Student: The target is RuvC, the bacterial crossover junction endodeoxyribonuclease, which cuts the four-way DNA junctions formed during recombination. The binder is a nanobody, a single antibody domain that reaches its target mainly through three loops, CDR1 to CDR3. I have both sequences.
Target: MIILGIDPGTATTGFGVLKTDGKTEKYELIDWGWIKTDKDSLRENRLVTIHEEMLAILKKHKPDVLAIERLFFATNVKTAMAVSESLGVIRLAAAKQKIPVFDYAPMSIKLVVGGSGKADKILMKATVRKLLSIRAPNHKKTYFDDVCDALAVAICHHRRTVTGYTETSNTETQKTTKQKHVTRNHRKKNTETQNEITPKL
Starting binder: QVQLQESGGGLVQPGGSLRLSCAASGSTFTISFMGWYRQVPGKERELVATIDDFGYPIFADSARGRFTISRGNAKNTVYLQMNNLKPEDTAVYYCWSLDELLGDLETWGQGTQVTVSS

The predicted pose of the binder on its target:
Amino acid sequence: MIILGIDPGTATTGFGVLKTDGKTEKYELIDWGWIKTDKDSLRENRLVTIHEEMLAILKKHKPDVLAIERLFFATNVKTAMAVSESLGVIRLAAAKQKIPVFDYAPMSIKLVVGGSGKADKILMKATVRKLLSIRAPNHKKTYFDDVCDALAVAICHHRRTVTGYTETSNTETQKTTKQKHVTRNHRKKNTETQNEITPKL
Amino acid sequence: QVQLQESGGGLVQPGGSLRLSCAASGSTFTISFMGWYRQVPGKERELVATIDDFGYPIFADSARGRFTISRGNAKNTVYLQMNNLKPEDTAVYYCWSLDELLGDLETWGQGTQVTVSS
């Protein structure tokens, strides 16, 4: 299974491409980078650049899923509006390629990957490097560190959808059959068919 | 608005077991995580365990191997099975939920006391 993780931005959008067997915490880093736009260009032209480069990434790697970090708009409304436009053209590219999109909130990514909804950048980077079997660099500035957020989104998706990979947690027994994830545009739990659940014992 | 209702706390001897339950009601259709935090007086609340809407669990180190977490069939109920309880597990246990769609909106229950003493 190939997962494309996206860390959206206005001038720079980070991406990472992971290959996994769909069962274990063994990841192969296939590609990584960022989409850059010219800050002096018209906003419309910058959006065209984001869309076209996203299409190229999708056509090159043909991922099974695209995982995106969702905006947390309560922190910066002006930035959130600009990033939201970038997300729109990214989603459009995925839709044109018929690639399902999954959104993850920042706290969810930190909780799943870092073990705390308040995990800091240092812990997140260290965890991503450990999971990808990458040694901590002796140098502080590497391009890899700049895409760790996008890779964290991809890892978050894999962990949340791979129900057979748990550490003694015993999520539970019976269900581990959930092998496919659908686009989560809405979070409608099961509707009210109450007879569908008959807890006995 | 989401409301969380806990049950199952109480007094238990060391080595004993308790099962906590929490039911969510109200606007629950976008709840992505449910779980449990605990608080000892004078300390901050700390994670015990969470489980997402796909069944992915997260445990604190202190709970790993002794506690299990599960979500009911409708995914609006979460259970914490606590085994081999120790005096250090004495705390107020709070049900917690996270709604990712609404910008990481957290909701907390009122708490239930768990006391482990001889």
What does the site on the target look like?

Tutor: It is a mixed surface. One helix offers the greasy side chains of Met107, Leu111 and Val112, with Ser108 among them. Another brings the positive charges of Arg159 and Arg160. Around them lie loops holding Phe72, Gly115 and the stretch from Gly164 to Ser169, which includes the acidic Glu167. Residues are numbered sequentially along each chain, not by an antibody scheme. Everything we discuss, structures and outcomes alike, is what a structure prediction model expects, and real binding may differ.

Student: The first step is Thr30Gly, in the binder's CDR1. What does Thr30 touch?

Tutor: We can't say, because the model doesn't place the starting binder with confidence. With Gly30, predicted binding is improved, so this version becomes the parent. Gly30 itself has no lasting contact with the target, so the contacts don't explain the gain. Glycine is smaller and more flexible, which may help the loop settle, but that is a guess.

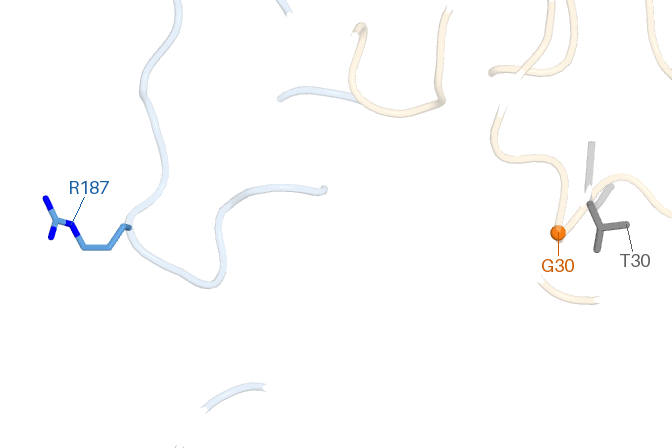
Close-up of Thr30Gly, with the old side chain in gray, the new one in orange and the target's Arg187 in blue. Here and below, any dashes link polar atoms that lie close in one sampled model; some don't hold up in repeat predictions, and the text doesn't count them.

Student: Next come two CDR2 substitutions together, Asp53Leu and Phe54Trp. In the parent, what do those residues do?

Tutor: Asp53 forms a salt bridge with the target's Arg160, while Phe54 only grazes that same arginine. The pair is far inferior by the score, and the parent stays. The model no longer finds a pose it trusts, so there are no new contacts to read. Leucine can't replace the negative charge facing Arg160, which is a likely part of the loss, but the step doesn't separate the two substitutions.

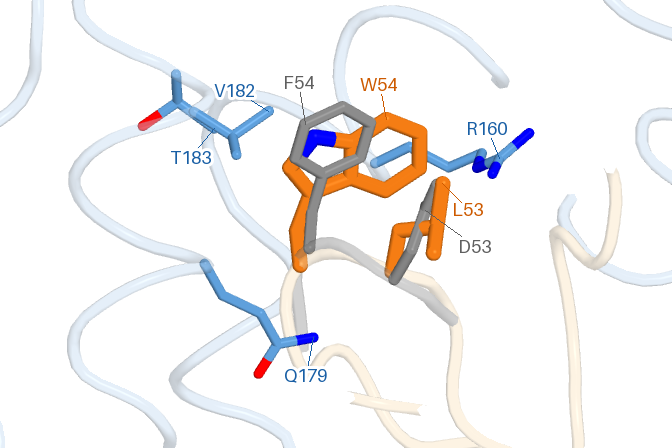
Close-up of Asp53Leu and Phe54Trp, the variant laid onto the parent's pose, with the target's Arg160, Gln179, Val182 and Thr183.

Student: Then Phe33Asp in CDR1 is paired with Ile58Phe in CDR2. Phe33 lies against the target's Leu111, Val112 and Arg160, and Ile58 against Leu111 and Val112. How does the pair do?

Tutor: It underperforms the parent in silico by a wide margin and isn't kept. Again the predicted pose is lost. A charged aspartate is a poor match for greasy Leu111 and Val112, so it is a natural suspect, though the larger Phe58 could also contribute.

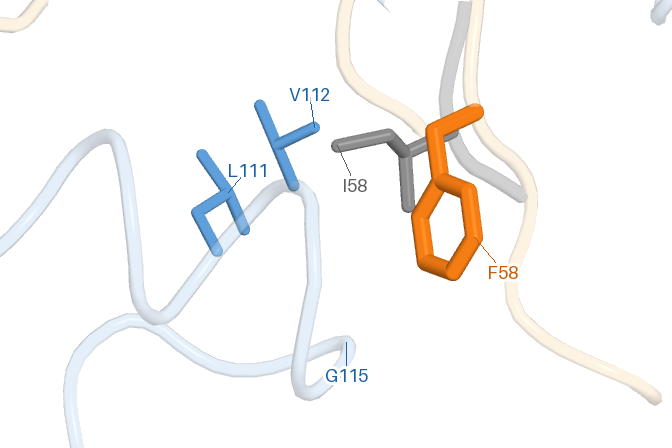
Close-up of Ile58Phe, the variant laid onto the parent's pose, with the target's Leu111, Val112 and Gly115.

Student: What about Ile58Gln alone? It starts from the same contacts with Leu111 and Val112.

Tutor: Predicted affinity is much lower, and the parent is unchanged. No reliable pose remains. In this particular background, swapping a greasy side chain for a polar one probably costs the contact with those two target residues.

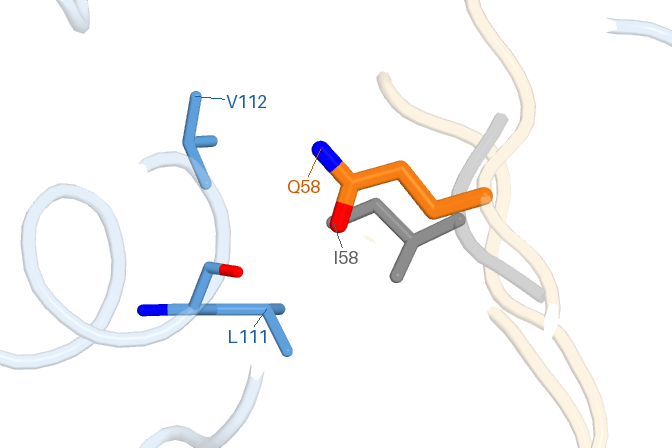
Close-up of Ile58Gln, the variant laid onto the parent's pose, with the target's Leu111 and Val112.

Student: One residue earlier in CDR2, the next step is Pro57Lys. Does Pro57 matter to the interface?

Tutor: Only marginally, through a slight touch on the target's Glu167. With lysine there, the design outperforms its parent in silico and replaces it. The binder shifts on the target, yet the Lys57 side chain settles against nothing in particular. The contacts leave the gain unexplained.

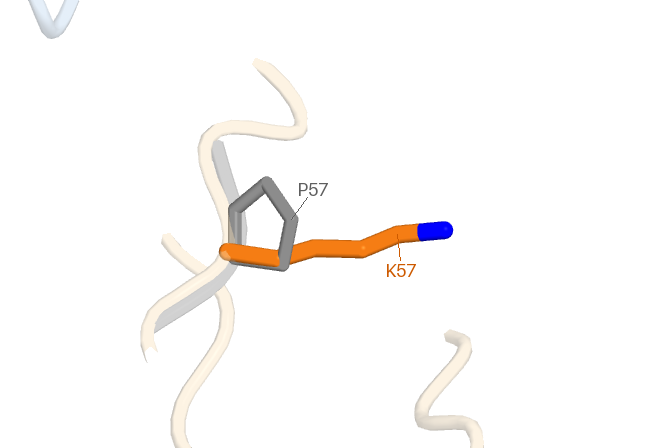
Close-up of Pro57Lys, the old binder laid onto the new pose, with no target residue close enough to be drawn.

Student: Now Ile58Gln is tried again, this time beside Lys57. Ile58 still packs against Leu111 and Val112. Is the result the same?

Tutor: No, it reverses: there is a large predicted gain, and Gln58 joins the parent. The pose moves, and the Gln58 side chain hydrogen-bonds to the backbone of the target's Leu111 while also resting on Leu111 and Thr166. Nearby, the binder's Phe54 now meets the target's Phe102, and Tyr56 gains packing on the target's Tyr165 and a hydrogen bond to its backbone. The binder's Trp96 loses its contact with Leu111. Glutamine's polar group probably suits this new placement, so the value of a side chain depends on its background.

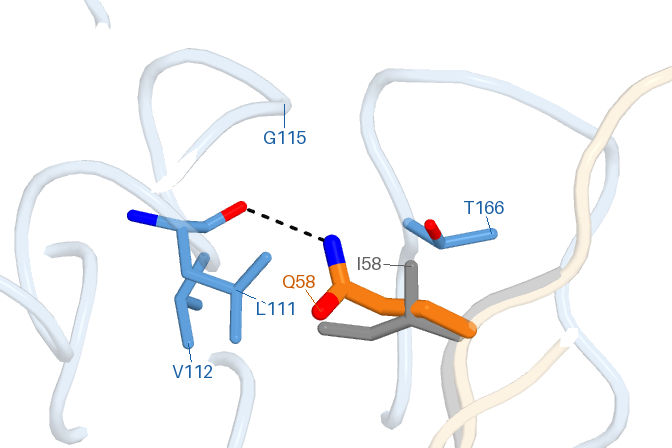
Close-up of Ile58Gln, the old binder laid onto the new pose, with the target's Leu111, Val112, Gly115 and Thr166.

Student: Back in CDR1, Phe33Tyr keeps the ring and adds a hydroxyl. Phe33 now packs on the target's Ser108, Leu111, Val112 and Arg160. Can the site accept it?

Tutor: By the score the tyrosine version is far inferior, so Phe33 stays. The model loses confidence in the pose altogether. The likely reason is the added polar group, which would sit among largely greasy neighbors.

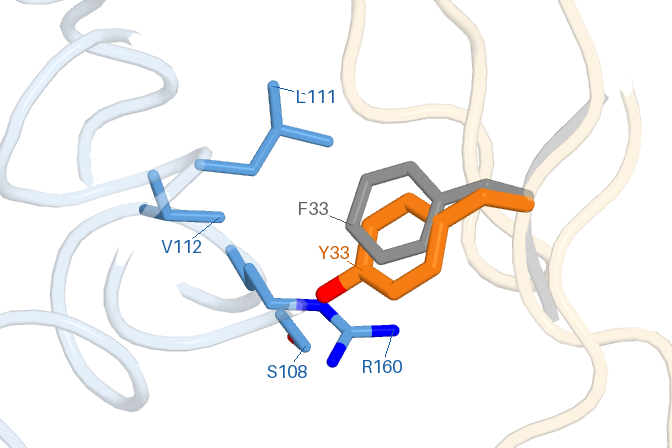
Close-up of Phe33Tyr, the variant laid onto the parent's pose, with the target's Ser108, Leu111, Val112 and Arg160.

Student: Its neighbor is next: Met34Ile. Does Met34 reach the target?

Tutor: It has no lasting contact there, and neither does Ile34. Even so, predicted binding is reduced, and the parent is kept. The pose shifts: the binder's Trp96 regains the target's Leu111, but Tyr56 loses its hydrogen bond to the backbone of Tyr165, Gln58 leaves Thr166 and Leu98 leaves Ser108. The different shape of isoleucine may disturb how the loops sit, an indirect effect.

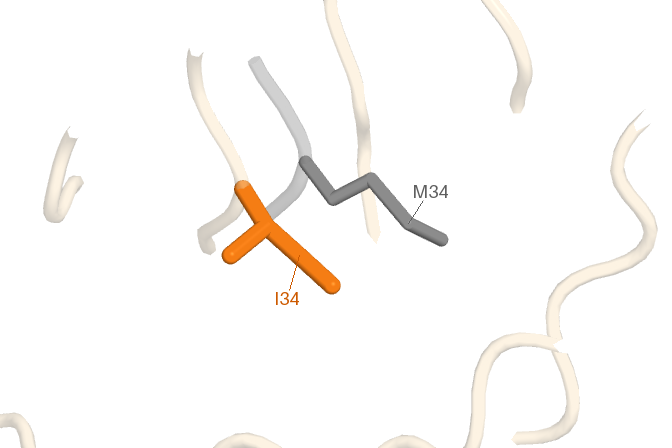
Close-up of Met34Ile, with no target residue close enough to be drawn.

Student: Next is a CDR2 pair, Phe54Gln with Tyr56Phe. What would they be replacing?

Tutor: Phe54 packs on the target's Phe102, Arg160, Thr161 and Arg184. Tyr56 covers Val112, Arg159, Arg160, Gly164 and Tyr165, and hydrogen-bonds to the backbone of Tyr165. Together the substitutions bring a predicted loss, so neither is carried forward. Gln54 makes only light contact with Arg160, Asn190 and Thr191. Phe56 keeps all of the old packing but, lacking the hydroxyl, not the hydrogen bond. Either change could be responsible.

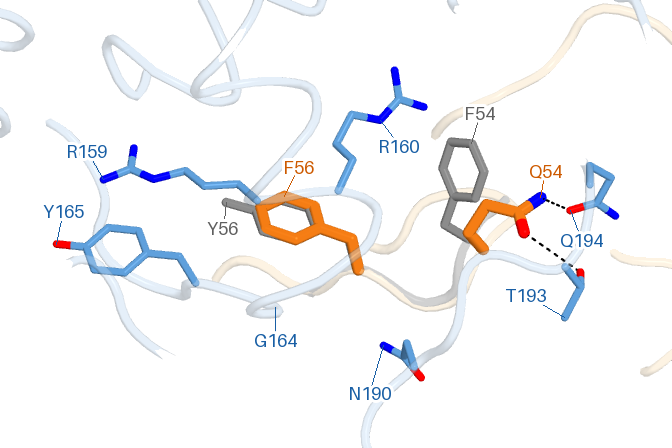
Close-up of Phe54Gln and Tyr56Phe, the old binder laid onto the new pose, with the target's Arg159, Arg160, Gly164, Tyr165, Asn190, Thr193 and Gln194.

Student: In CDR3, Asp104Tyr trades a small acid for a large aromatic. Asp104 packs on the target's Met107 and hydrogen-bonds to its backbone. Is more surface better?

Tutor: Not here: predicted affinity is much lower, and Asp104 remains. Tyr104 packs on both Phe72 and Met107, but the hydrogen bond is gone and the binder has moved. The extra aromatic contact apparently doesn't make up for the acid's polar one.

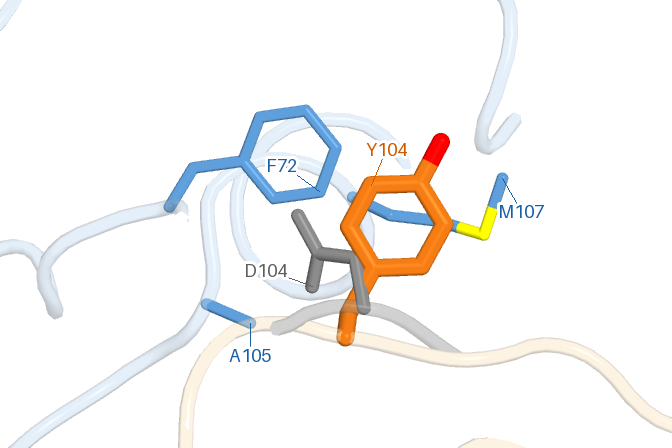
Close-up of Asp104Tyr, the old binder laid onto the new pose, with the target's Phe72, Ala105 and Met107.

Student: Then two loops change at once: Gly55Ile in CDR2 and Leu102His in CDR3. Gly55 has no steady contact, and Leu102 just brushes the target's Phe72. What follows?

Tutor: The double variant is superior by the score and becomes the parent. Ile55 packs on the target's Arg160, Thr161, Val162 and Gly164, while His102 touches nothing consistently. Gln58 gains a hydrogen bond to the backbone of Gly115, whereas the binder's Asp52 and Phe54 lose their packing on Arg160, and Phe54 also leaves the target's Phe102. The new greasy surface of Ile55 is a plausible source of the gain, but His102 hasn't been tested apart from it.

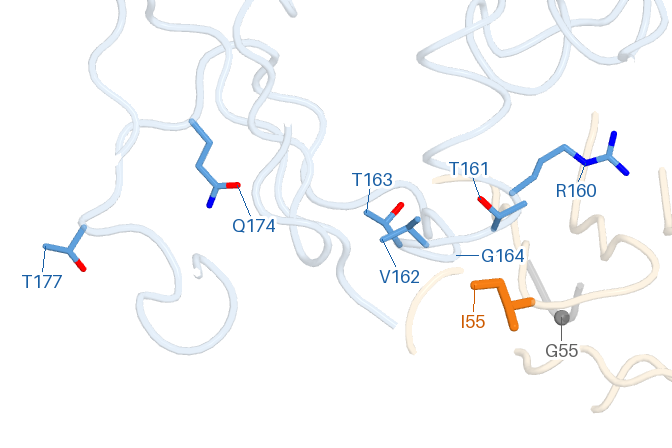
Close-up of Gly55Ile, with the target's Arg160, Thr161, Val162, Thr163, Gly164, Gln174 and Thr177.

Student: With Ile55 in place, Phe54Thr and Tyr56Thr remove both neighboring aromatics. Phe54 now packs on the target's Thr161, and Tyr56 on Val112, Arg159, Arg160 and Tyr165. Can the loop spare them?

Tutor: The model says no. Predicted binding is greatly reduced, no trustworthy pose survives, and the parent stands. Two small threonines offer far less surface than two aromatic rings, which probably matters, though the step can't show which ring counts more.

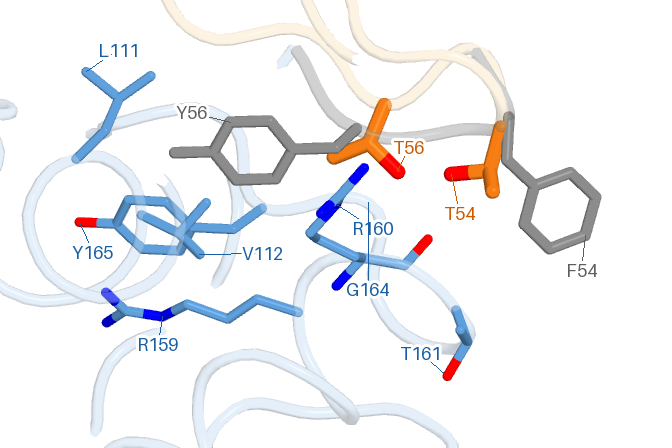
Close-up of Phe54Thr and Tyr56Thr, the variant laid onto the parent's pose, with the target's Leu111, Val112, Arg159, Arg160, Thr161, Gly164 and Tyr165.

Student: Phe33Asp returns, now by itself. Phe33 still packs on the target's Ser108, Leu111, Val112 and Arg160. Does aspartate fare differently alone?

Tutor: It is far inferior to the parent by the score, and the pose dissolves once more. This time the loss belongs to this substitution alone. A negative charge might be expected to appeal to Arg160, but it seems ill suited to the greasy surface of Leu111 and Val112.

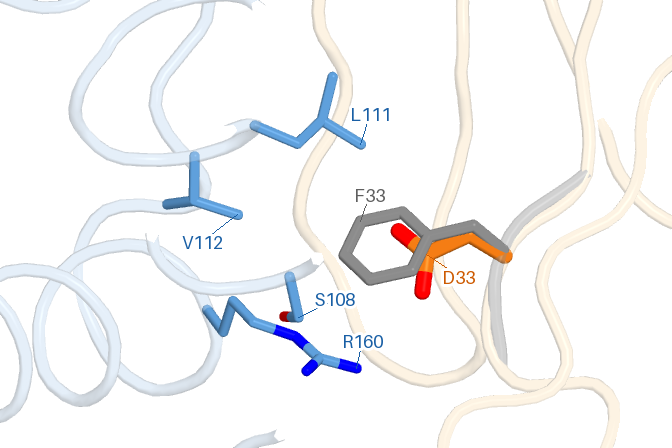
Close-up of Phe33Asp, the variant laid onto the parent's pose, with the target's Ser108, Leu111, Val112 and Arg160.

Student: In CDR3, Gly103Asn gives a bare position a polar side chain. Gly103 hardly meets the target's Phe72. Does Asn103 find a partner?

Tutor: It does, yet predicted affinity is essentially the same, and the parent keeps its glycine. Asn103 packs on the target's Phe72 and Phe73 and hydrogen-bonds to the backbone of Phe73, while the pose shifts. Those contacts may be offset by changes elsewhere, but nothing we can see settles it.

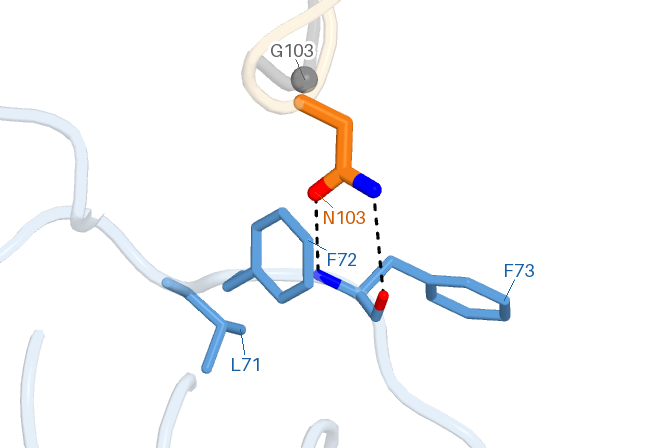
Close-up of Gly103Asn, the old binder laid onto the new pose, with the target's Leu71, Phe72 and Phe73.

Student: Phe54Met swaps an aromatic for a flexible greasy chain. Phe54 packs on the target's Thr161. Is the ring itself needed?

Tutor: Apparently not, since predicted binding is unchanged; the parent retains phenylalanine. Met54 packs on Thr161 and also Arg160. The binder's Asp52 packs on Arg160 again, and Ile55 forms a backbone-to-backbone hydrogen bond with it. Size and greasiness may be enough at this position.

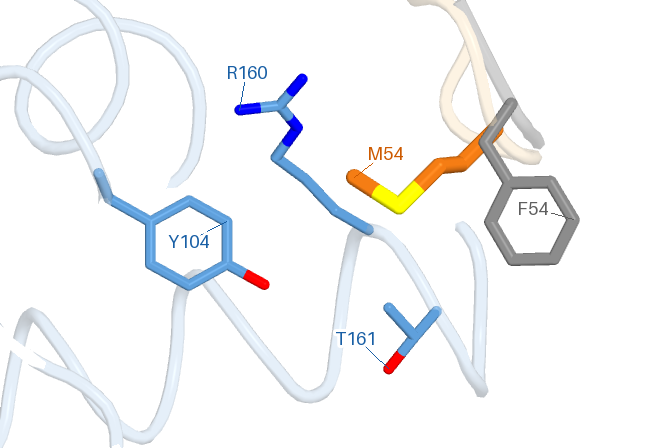
Close-up of Phe54Met, with the target's Tyr104, Arg160 and Thr161.

Student: And Gln58Asn, which shortens the side chain but keeps its chemistry? Gln58 hydrogen-bonds to the backbone of the target's Gly115.

Tutor: In silico it neither outperforms nor underperforms the parent to any real degree, so Gln58 stays. The pose shifts, and Asn58 merely skims Thr166. The shorter side chain probably can't keep the old hydrogen bond, which doesn't seem decisive by itself.

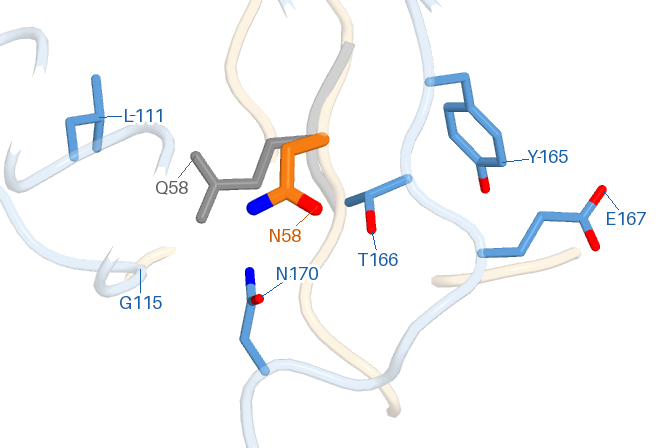
Close-up of Gln58Asn, with the target's Leu111, Gly115, Tyr165, Thr166, Glu167 and Asn170.

Student: Where does that leave the best design?

Tutor: It is the parent carrying Thr30Gly, Gly55Ile, Pro57Lys, Ile58Gln and Leu102His. It is far superior to the start by the score, and its predicted interface is confident.
Best design: QVQLQESGGGLVQPGGSLRLSCAASGSTFGISFMGWYRQVPGKERELVATIDDFIYKQFADSARGRFTISRGNAKNTVYLQMNNLKPEDTAVYYCWSLDELHGDLETWGQGTQVTVSS

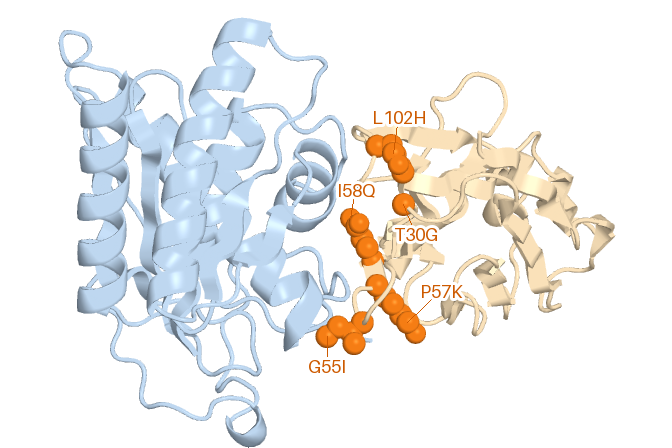
The whole complex, with the target in pale blue, the binder in pale orange and the side chains that differ from the start as orange spheres.

Student: So what does this target want from a binder?

Tutor: The predictions favor a greasy aromatic at position 33, against the target's Leu111 and Val112: phenylalanine works, while tyrosine and aspartate both lose the pose. They also favor acids around Arg160. The binder's Asp52, Asp53 and Glu100 all form salt bridges with it, though only Asp53 was changed, and then alongside Phe54.

Student: And the rest of CDR2?

Tutor: Position 54 seems to want a sizeable greasy side chain, with methionine as good as phenylalanine. Trp54, Gln54 and Thr54 all came with losses, but always beside another change, at 53 or 56. Tyr56 looks worth keeping, without proof of its separate value. Ile55 adds useful packing, with the caveat that His102 arrived with it. At 58, a polar glutamine or asparagine suits the background with Lys57, whereas glutamine loses the pose beside Pro57.

Student: What about CDR3, and what should I avoid?

Tutor: Keep Asp104, whose hydrogen bond to the backbone of the target's Met107 seems worth more than a bulky aromatic. Glu100 also looks central, since it reaches Ala105 and Ser108 as well as Arg160, but it is untested. The predictions disfavor polar or charged groups at 33, small side chains at 54 and 56 together, and isoleucine at 34, even though Met34 doesn't touch the target. Finally, don't just count contacts: Asn103 adds some with no predicted gain, while Gly30 and Lys57 come with predicted gains but no clear side-chain contacts of their own.